Side-chain replacements in a nanobody directed at HypC

A glutamate on a helix of the hydrogenase maturation factor HypC, with the CDR2 loop of a nanobody (VHH) gathered around it, is the most distinctive residue of the site examined here. Beside it, strands and loops present a mixture of charged and small nonpolar groups. Every structure here is a prediction, and every statement about binding is drawn from those predictions rather than from measurement.

Target sequence: MCLGIPGRIVKIDDADKRLATVDVSGVKRQVNVACIIDDDNPIETCVGEWVLVHVGFAMSRIDEAEAAETLRILHELGEAQAEMEAMRASGLQ

Starting nanobody sequence: QVQLVESGGGLVQAEGSLRLSCLVSGDWDSIEAMGWYRQAPGKQREFVARIYKSGITKYADSVRGRFTISKDNSKKTLYLQMGSLQPEDTAVYYCRLIPYDFYWGQGTQVTVSS

In silico complex, binder last:
């Protein structure tokens, strides 16, 4: 299965390196947000946004309802916990 | 850590103005962004406005030009100045502090009559 785990960006860590902290069900990880920023959406505006996280990158923005449903489905299938543990083990910080 | 008290809601006539306040206690400097959401009866909660630590602001299209978000660091208070109010602005308004927004509170009711 191709996995993306919903998380919420809560802090910008390094604007030059495009790094932000994402909260994935209480587990905080650093992710690269370059894929979701542009001239109209500067990096600071990522704070508060829900994103799909894959392999240390925020791949896309999603809304809160979509994030909640995705997390519920992944939890029921057991995949969310495995992905969260992989994210913790790979720790960007 | 961080707590908030919302105030300023009430009944106001169309084209009127109202200022909402969100008084924060605790670690003000740890808040990355502050904002307002609203929910009208029978509708989903919607984003209204946000102010970031640097002072950058973002507004929903429906309120741009009529509402102004601001903060006063010395008073640890977030404001929403609402002008040119219309009946469709009637809603419960919620103060949200990132990353301290785990639950939705009671909010403050704004009712705009024609």
């Amino acid at each position: 299965m191709c996995l993306g785990i919903p998380g919420r960006i809560v802090k910008i860590d390094d604007a030059d390196k495009r790094l932000a902290t994402v909260d994935v069900s209480g587990v905080k990880r650093q992710v690269n947000v370059a894929c979701i920023i542009d001239d109209d959406n500067p990096i600071e505006t990522c704070v508060g946004e829900w994103v799909l996280v894959h392999v240390g990158f925020a791949m896309s923005r999603i809304d809160e309802a979509e994030a909640a449903e995705t997390l519920r489905i992944l939890h029921e299938l057991g995949e969310a916990q495995a992905e969260m543990e992989a994210m913790r083990a790979s720790g960007l910080q | 850590q961080v707590q908030l008290v919302e105030s300023g809601g009430g009944l106001v006539q169309a084209e009127g103005s109202l200022r909402l306040s969100c008084l924060v206690s605790g670690d003000w400097d740890s808040i990355e962004a502050m904002g307002w959401y609203r929910q009208a009866p029978g509708k989903q909660r919607e984003f209204v406005a946000r102010i970031y630590k640097s002072g950058i602001t973002k507004y929903a299209d429906s309120v741009r030009g009529r509402f102004t978000i601001s903060k006063d660091n010395s008073k640890k208070t977030l404001y929403l100045q609402m002008g040119s109010l219309q009946p469709e602005d009637t809603a419960v308004y919620y103060c949200r502090l990132i990353p301290y927004d785990f639950y939705w509170g009671q909010g403050t009711q704004v009712t705009v009559s024609s």

Residues are numbered sequentially along each chain, not by an antibody scheme. The glutamate is the target's Glu44, which hydrogen-bonds with the nanobody's Lys53 and Ser54 and lies against its Tyr52. Also in CDR2, Arg50 and Lys58 form salt bridges with the target's Glu49. In CDR3, Ile98 rests on the target's Val47 and Gly48, Pro99 meets its Val10, and Asp101 pairs with its Arg8. Glu32 of CDR1 lies against the target's Lys11. Each design is made from, and compared with, the best one so far, called the incumbent.

1. Y52W, in CDR2, outperforms the starting nanobody in silico and becomes the incumbent. Tyr52 lies against the target's Glu44, Thr45 and Val47 and hydrogen-bonds to the backbone of Thr45. Trp52 still covers Glu44 and Thr45, but its hydrogen bonding shifts to the backbone of Glu44 and Val47. The larger indole, which combines a broad face with a hydrogen-bond donor, probably fits this junction of helix and loop better.

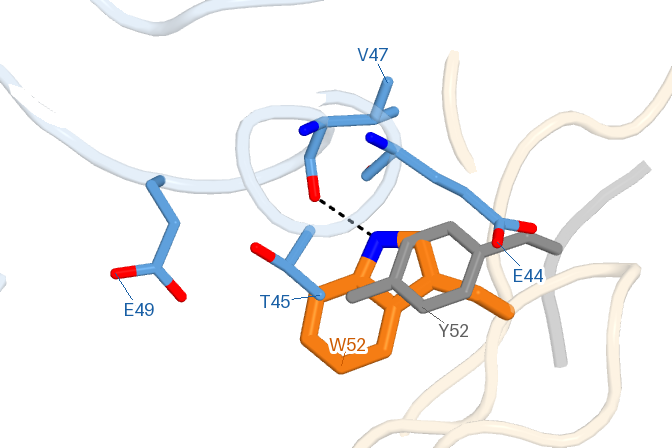
Y52W, with the old side chain in gray, the new one in orange, and the target's Glu44, Thr45, Val47 and Glu49 in blue. Dashes in these pictures mark polar contacts in a single prediction; the text goes by what most predictions agree on, which may be fewer bonds.

2. With F102I, in CDR3, the design is about level with the incumbent in silico, and the replacement is not kept. Neither phenylalanine nor isoleucine holds a persistent contact with the target here, so exchanging an aromatic ring for a branched aliphatic group appears to leave the interface undisturbed.

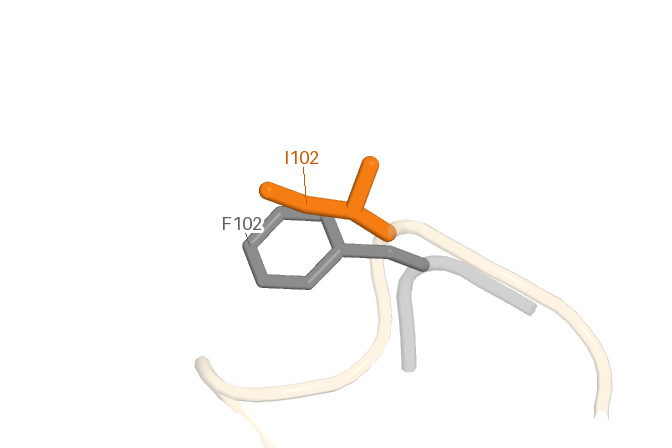
F102I, with no target residue near enough to be drawn.

3. S54A underperforms in silico, so the CDR2 serine stays. Ser54 hydrogen-bonds to the target's Glu44 through both its backbone and its side chain, whereas Ala54 has no lasting contact. Alanine lacks only the hydroxyl, yet the backbone bond disappears too, which suggests that the hydroxyl helps hold this part of the loop against the glutamate.

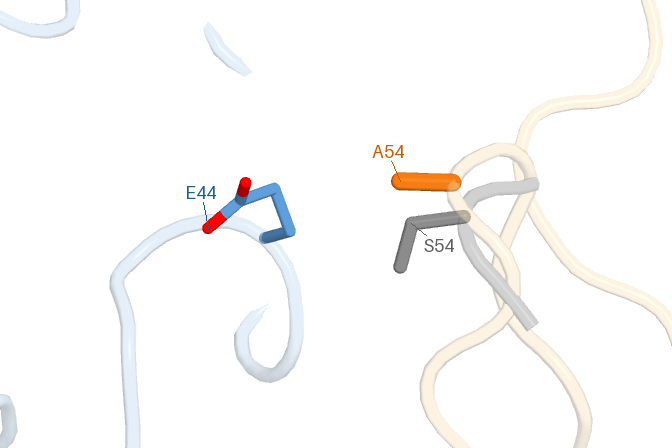
S54A beside the target's Glu44.

4. At the same position, S54N underperforms the incumbent in silico and is set aside. Asn54 leans on the target's Glu44 without reproducing the serine's hydrogen bonds, and the nanobody's Lys53 loses its backbone bond to that residue. The nanobody's Ile56 gains contact with the target's Pro42, evidently without compensating. The amide is polar, but may be too long to bond from where the hydroxyl sits.

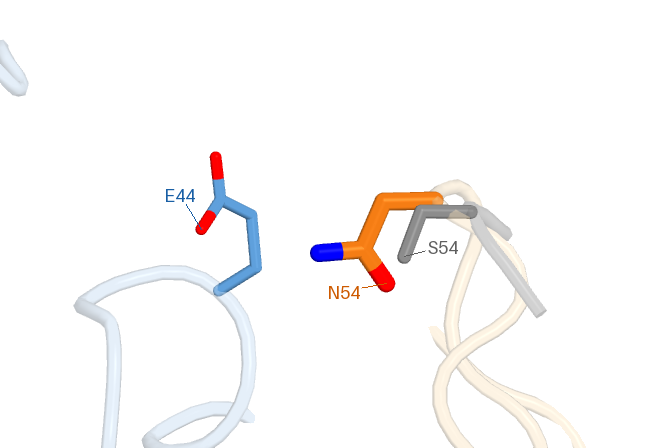
S54N and the target's Glu44.

5. The design carrying S54D underperforms by a wide margin in silico and is discarded. No reliable arrangement of the complex is predicted, so the new contacts cannot be described. A plausible cause is that aspartate puts a negative charge beside the target's Glu44, where serine offers a hydrogen-bond donor.

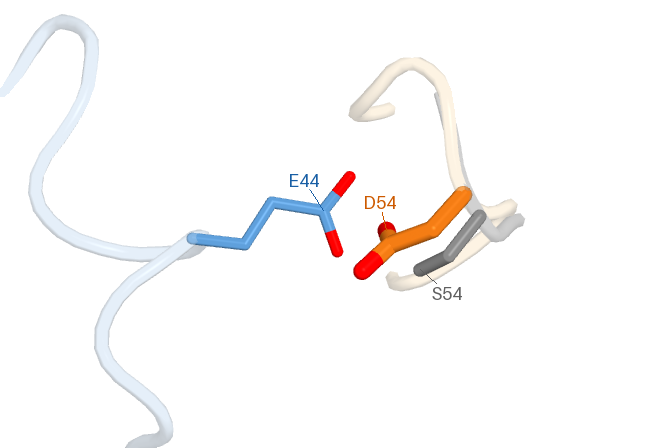
S54D, laid onto the earlier design's pose, with the target's Glu44.

6. R50P, in CDR2, severely underperforms in silico, and the incumbent stands. Arg50 forms a salt bridge with the target's Glu49, lies against its Gly48 and hydrogen-bonds to that glycine's backbone. With proline, the nanobody cannot be placed on the target with confidence. Proline supplies neither charge nor a donor, and its ring may also distort the local backbone.

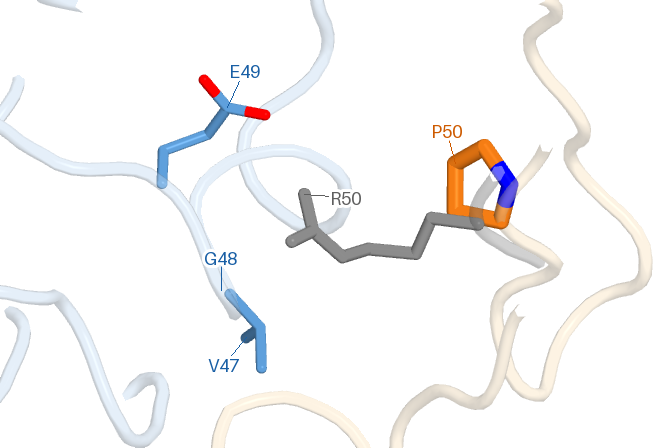
R50P with the target's Val47, Gly48 and Glu49.

7. In CDR3, D101S underperforms in silico and is not retained. The salt bridge from Asp101 to the target's Arg8 gives way to a glancing contact. Serine is shorter and neutral, and presumably cannot stand in for a carboxylate opposite this positively charged strand residue.

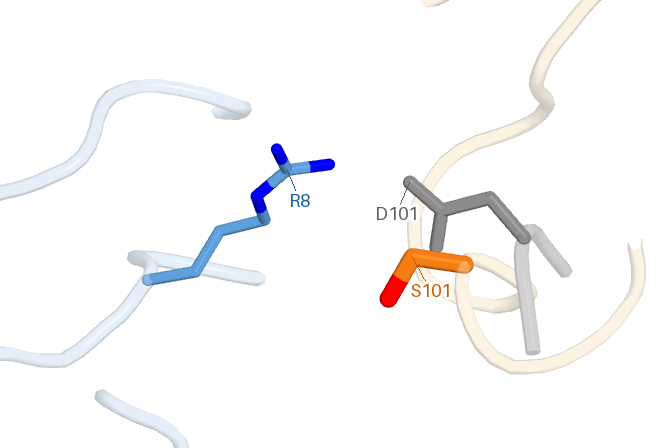
D101S beside the target's Arg8.

8. S54K gives a design that underperforms in silico, leaving serine in place. Lysine might be expected to pair with the target's Glu44, but it only grazes that residue, and the serine's hydrogen bonds are lost. Taken with alanine, asparagine and aspartate, this implies that a short, well-placed donor matters more here than an opposite charge.

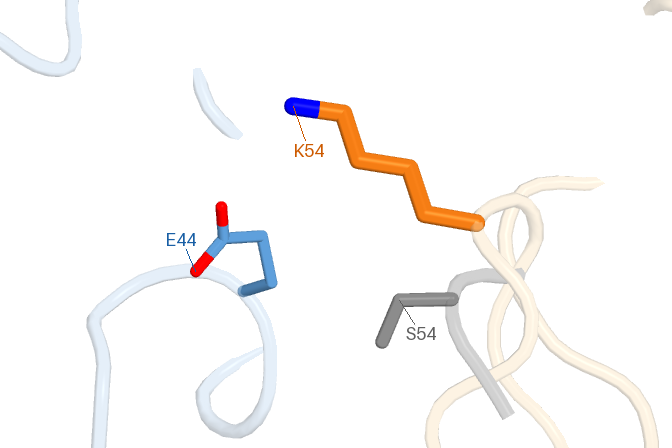
S54K with the target's Glu44.

9. K53R, in CDR2, roughly matches the incumbent in silico and is not adopted. Lysine and arginine both hydrogen-bond to the target's Glu44 through the main chain. Because that contact does not use the side chain, exchanging one long basic group for another understandably has little effect.

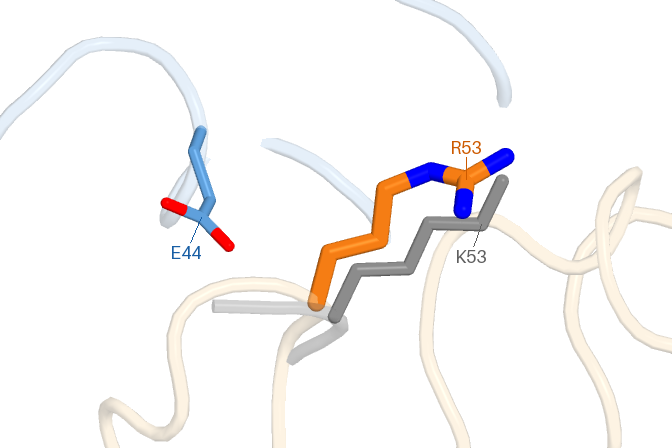
K53R and the target's Glu44.

10. With K53P, the design outperforms the incumbent in silico, and the proline is carried forward alongside Trp52. Proline has no backbone NH, and the hydrogen bond to the target's Glu44 is reduced to a faint touch, while the nanobody's Ile56 settles against the target's Pro42. That contact also arises with S54N, so it is unlikely to be the whole explanation. Proline may stiffen CDR2 in a suitable shape while preserving the bonds made by its Ser54.

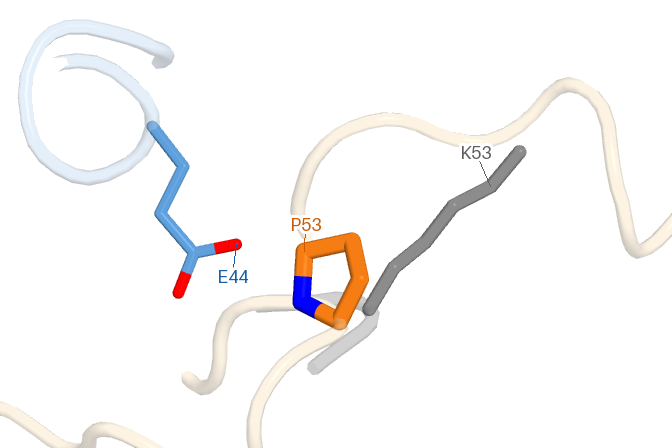
K53P beside the target's Glu44.

11. S54N, now next to Pro53, underperforms heavily in silico and is dropped. Asn54 only brushes the target's Pro42 and Glu44, in place of the serine's hydrogen bonds to Glu44, although the nanobody's Ile98 gains contact with the target's Gly48. The penalty is larger than in design 4, perhaps because a stiffer loop has less freedom to accommodate the amide.

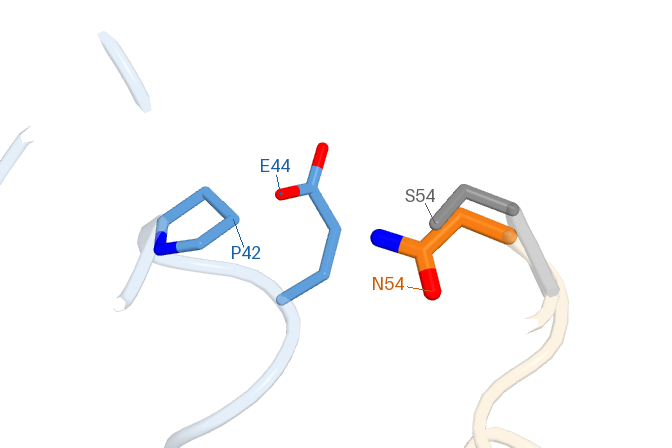
S54N with the target's Pro42 and Glu44.

12. The CDR3 replacement P99M underperforms in silico, so proline remains. Both residues make only marginal contact with the target's Val10, and the differences lie elsewhere. The nanobody's Tyr100 gains a main-chain hydrogen bond with Val10 and rests on the target's Lys11. However, the target's Arg8 loses its salt bridge with the nanobody's Asp101 and now lies near the nanobody's like-charged Arg96. Proline may therefore serve mainly to shape the loop so that the salt bridge can form.

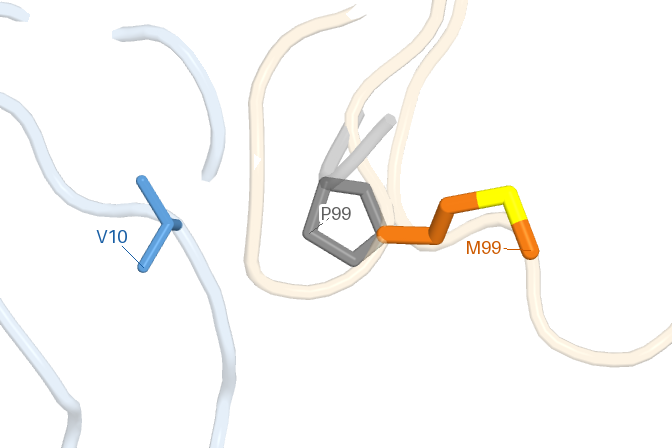
P99M and the target's Val10.

13. R50Q underperforms the incumbent by a large margin in silico and is not kept. Gln50 hydrogen-bonds to the backbone of the target's Val47 but gives up the arginine's contacts with Gly48 and Glu49. The nanobody's Glu32 and Ile56 also lose their respective contacts with the target's Val47 and Pro42, while its Ile98 gains one with Gly48. A neutral donor seems unable to replace the reach and charge of arginine.

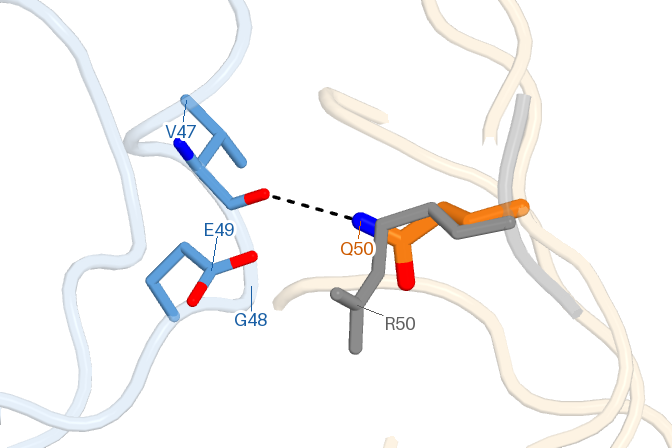
R50Q beside the target's Val47, Gly48 and Glu49.

14. I98S, in CDR3, outperforms in silico and joins Y52W/K53P in the incumbent. Ile98 makes nonpolar contact with the target's Val10 and Val47, whereas Ser98 hydrogen-bonds to its Arg8. The gain comes even though the nanobody's Arg96 now sits near that same positive charge. A small polar group apparently suits the surroundings of Arg8 well enough to outweigh the lost packing.

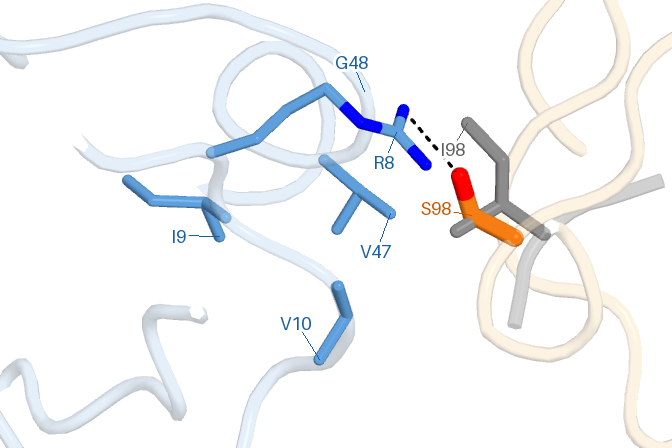
I98S among the target's Arg8, Ile9, Val10, Val47 and Gly48.

15. With R50A, the design greatly underperforms in silico, and arginine is retained. Alanine makes no sustained contact with the target, so this position's links to the target's Gly48 and Glu49 vanish. The nanobody's Arg96 comes to rest on the target's Arg8, with no evident rescue. Since alanine is far gentler on a backbone than proline, loss of the arginine side chain is the likely common cause at position 50.

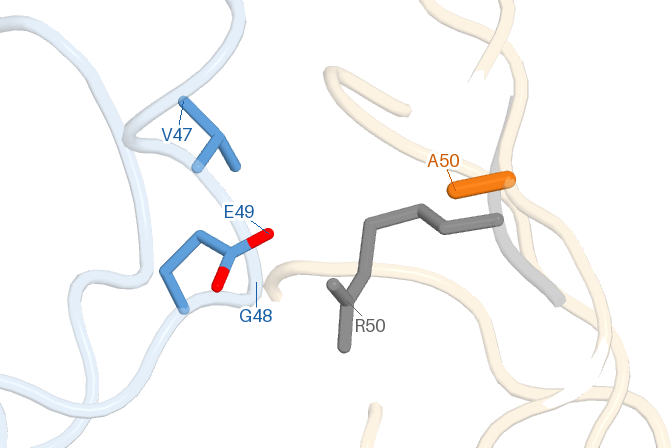
R50A with the target's Val47, Gly48 and Glu49.

16. D101I underperforms sharply in silico, and the incumbent is unchanged. Asp101 both lies against the target's Arg8 and pairs with its charge, while Ile101 touches the target's Arg8, Val10 and Asp23 without a salt bridge. The nanobody's Tyr37 gains a hydrogen bond to Arg8, but its Arg50 now lies near that like charge and its Ser54 loses the backbone bond to the target's Glu44. A bulky nonpolar group among charged residues may shift the whole interface, which would explain a greater cost than that of serine.

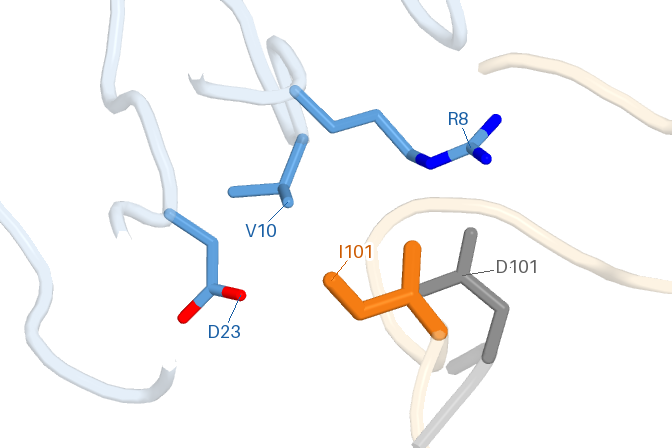
D101I with the target's Arg8, Val10 and Asp23.

The best design overall is design 14, Y52W/K53P/I98S, which far outperforms the starting nanobody in silico and has a confidently predicted interface.

Final nanobody sequence: QVQLVESGGGLVQAEGSLRLSCLVSGDWDSIEAMGWYRQAPGKQREFVARIWPSGITKYADSVRGRFTISKDNSKKTLYLQMGSLQPEDTAVYYCRLSPYDFYWGQGTQVTVSS

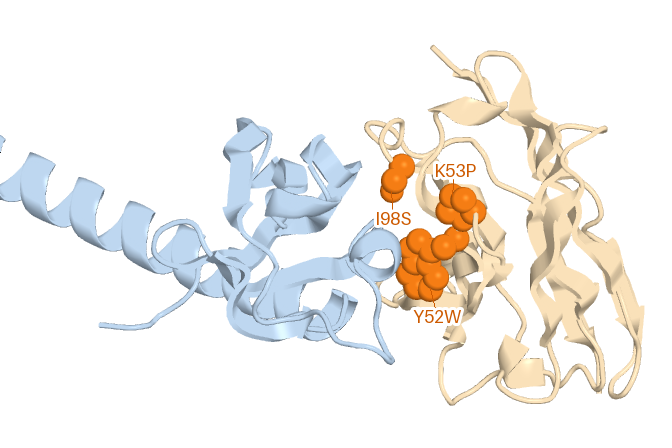
The whole final complex, with the target in pale blue, the nanobody in pale orange and the side chains that differ from the start as orange spheres.

The predictions favor a binder that answers the target's Glu49 and Arg8 with opposite charges. Nanobody position 50 calls for arginine, which reaches Glu49 and the adjoining Gly48 backbone, with the nanobody's Lys58 sharing the same glutamate. Position 101 calls for aspartate opposite Arg8, supported by a small hydrogen-bonding residue at 98 and by proline at 99. Around the target's Glu44, the preferred combination is a broad tryptophan at 52, proline at 53 and serine at 54. The nanobody's Glu32, Ala33 and Ile56 add packing in the final model, but their preferences, like that of Lys58, are untested. Its Phe102 ends up against the target's Lys28, so the earlier tolerance of isoleucine there may no longer hold.

Predicted binding suffers most when the nanobody loses Arg50, when a bulky nonpolar residue replaces Asp101, or when position 54 holds an acid or, beside Pro53, an asparagine. Alanine or lysine at 54, serine at 101 and methionine at 99 are also disfavored. On this surface, the predictions favor well-placed salt bridges and hydrogen bonds, and loops shaped to present them, over extra packing gained at their expense.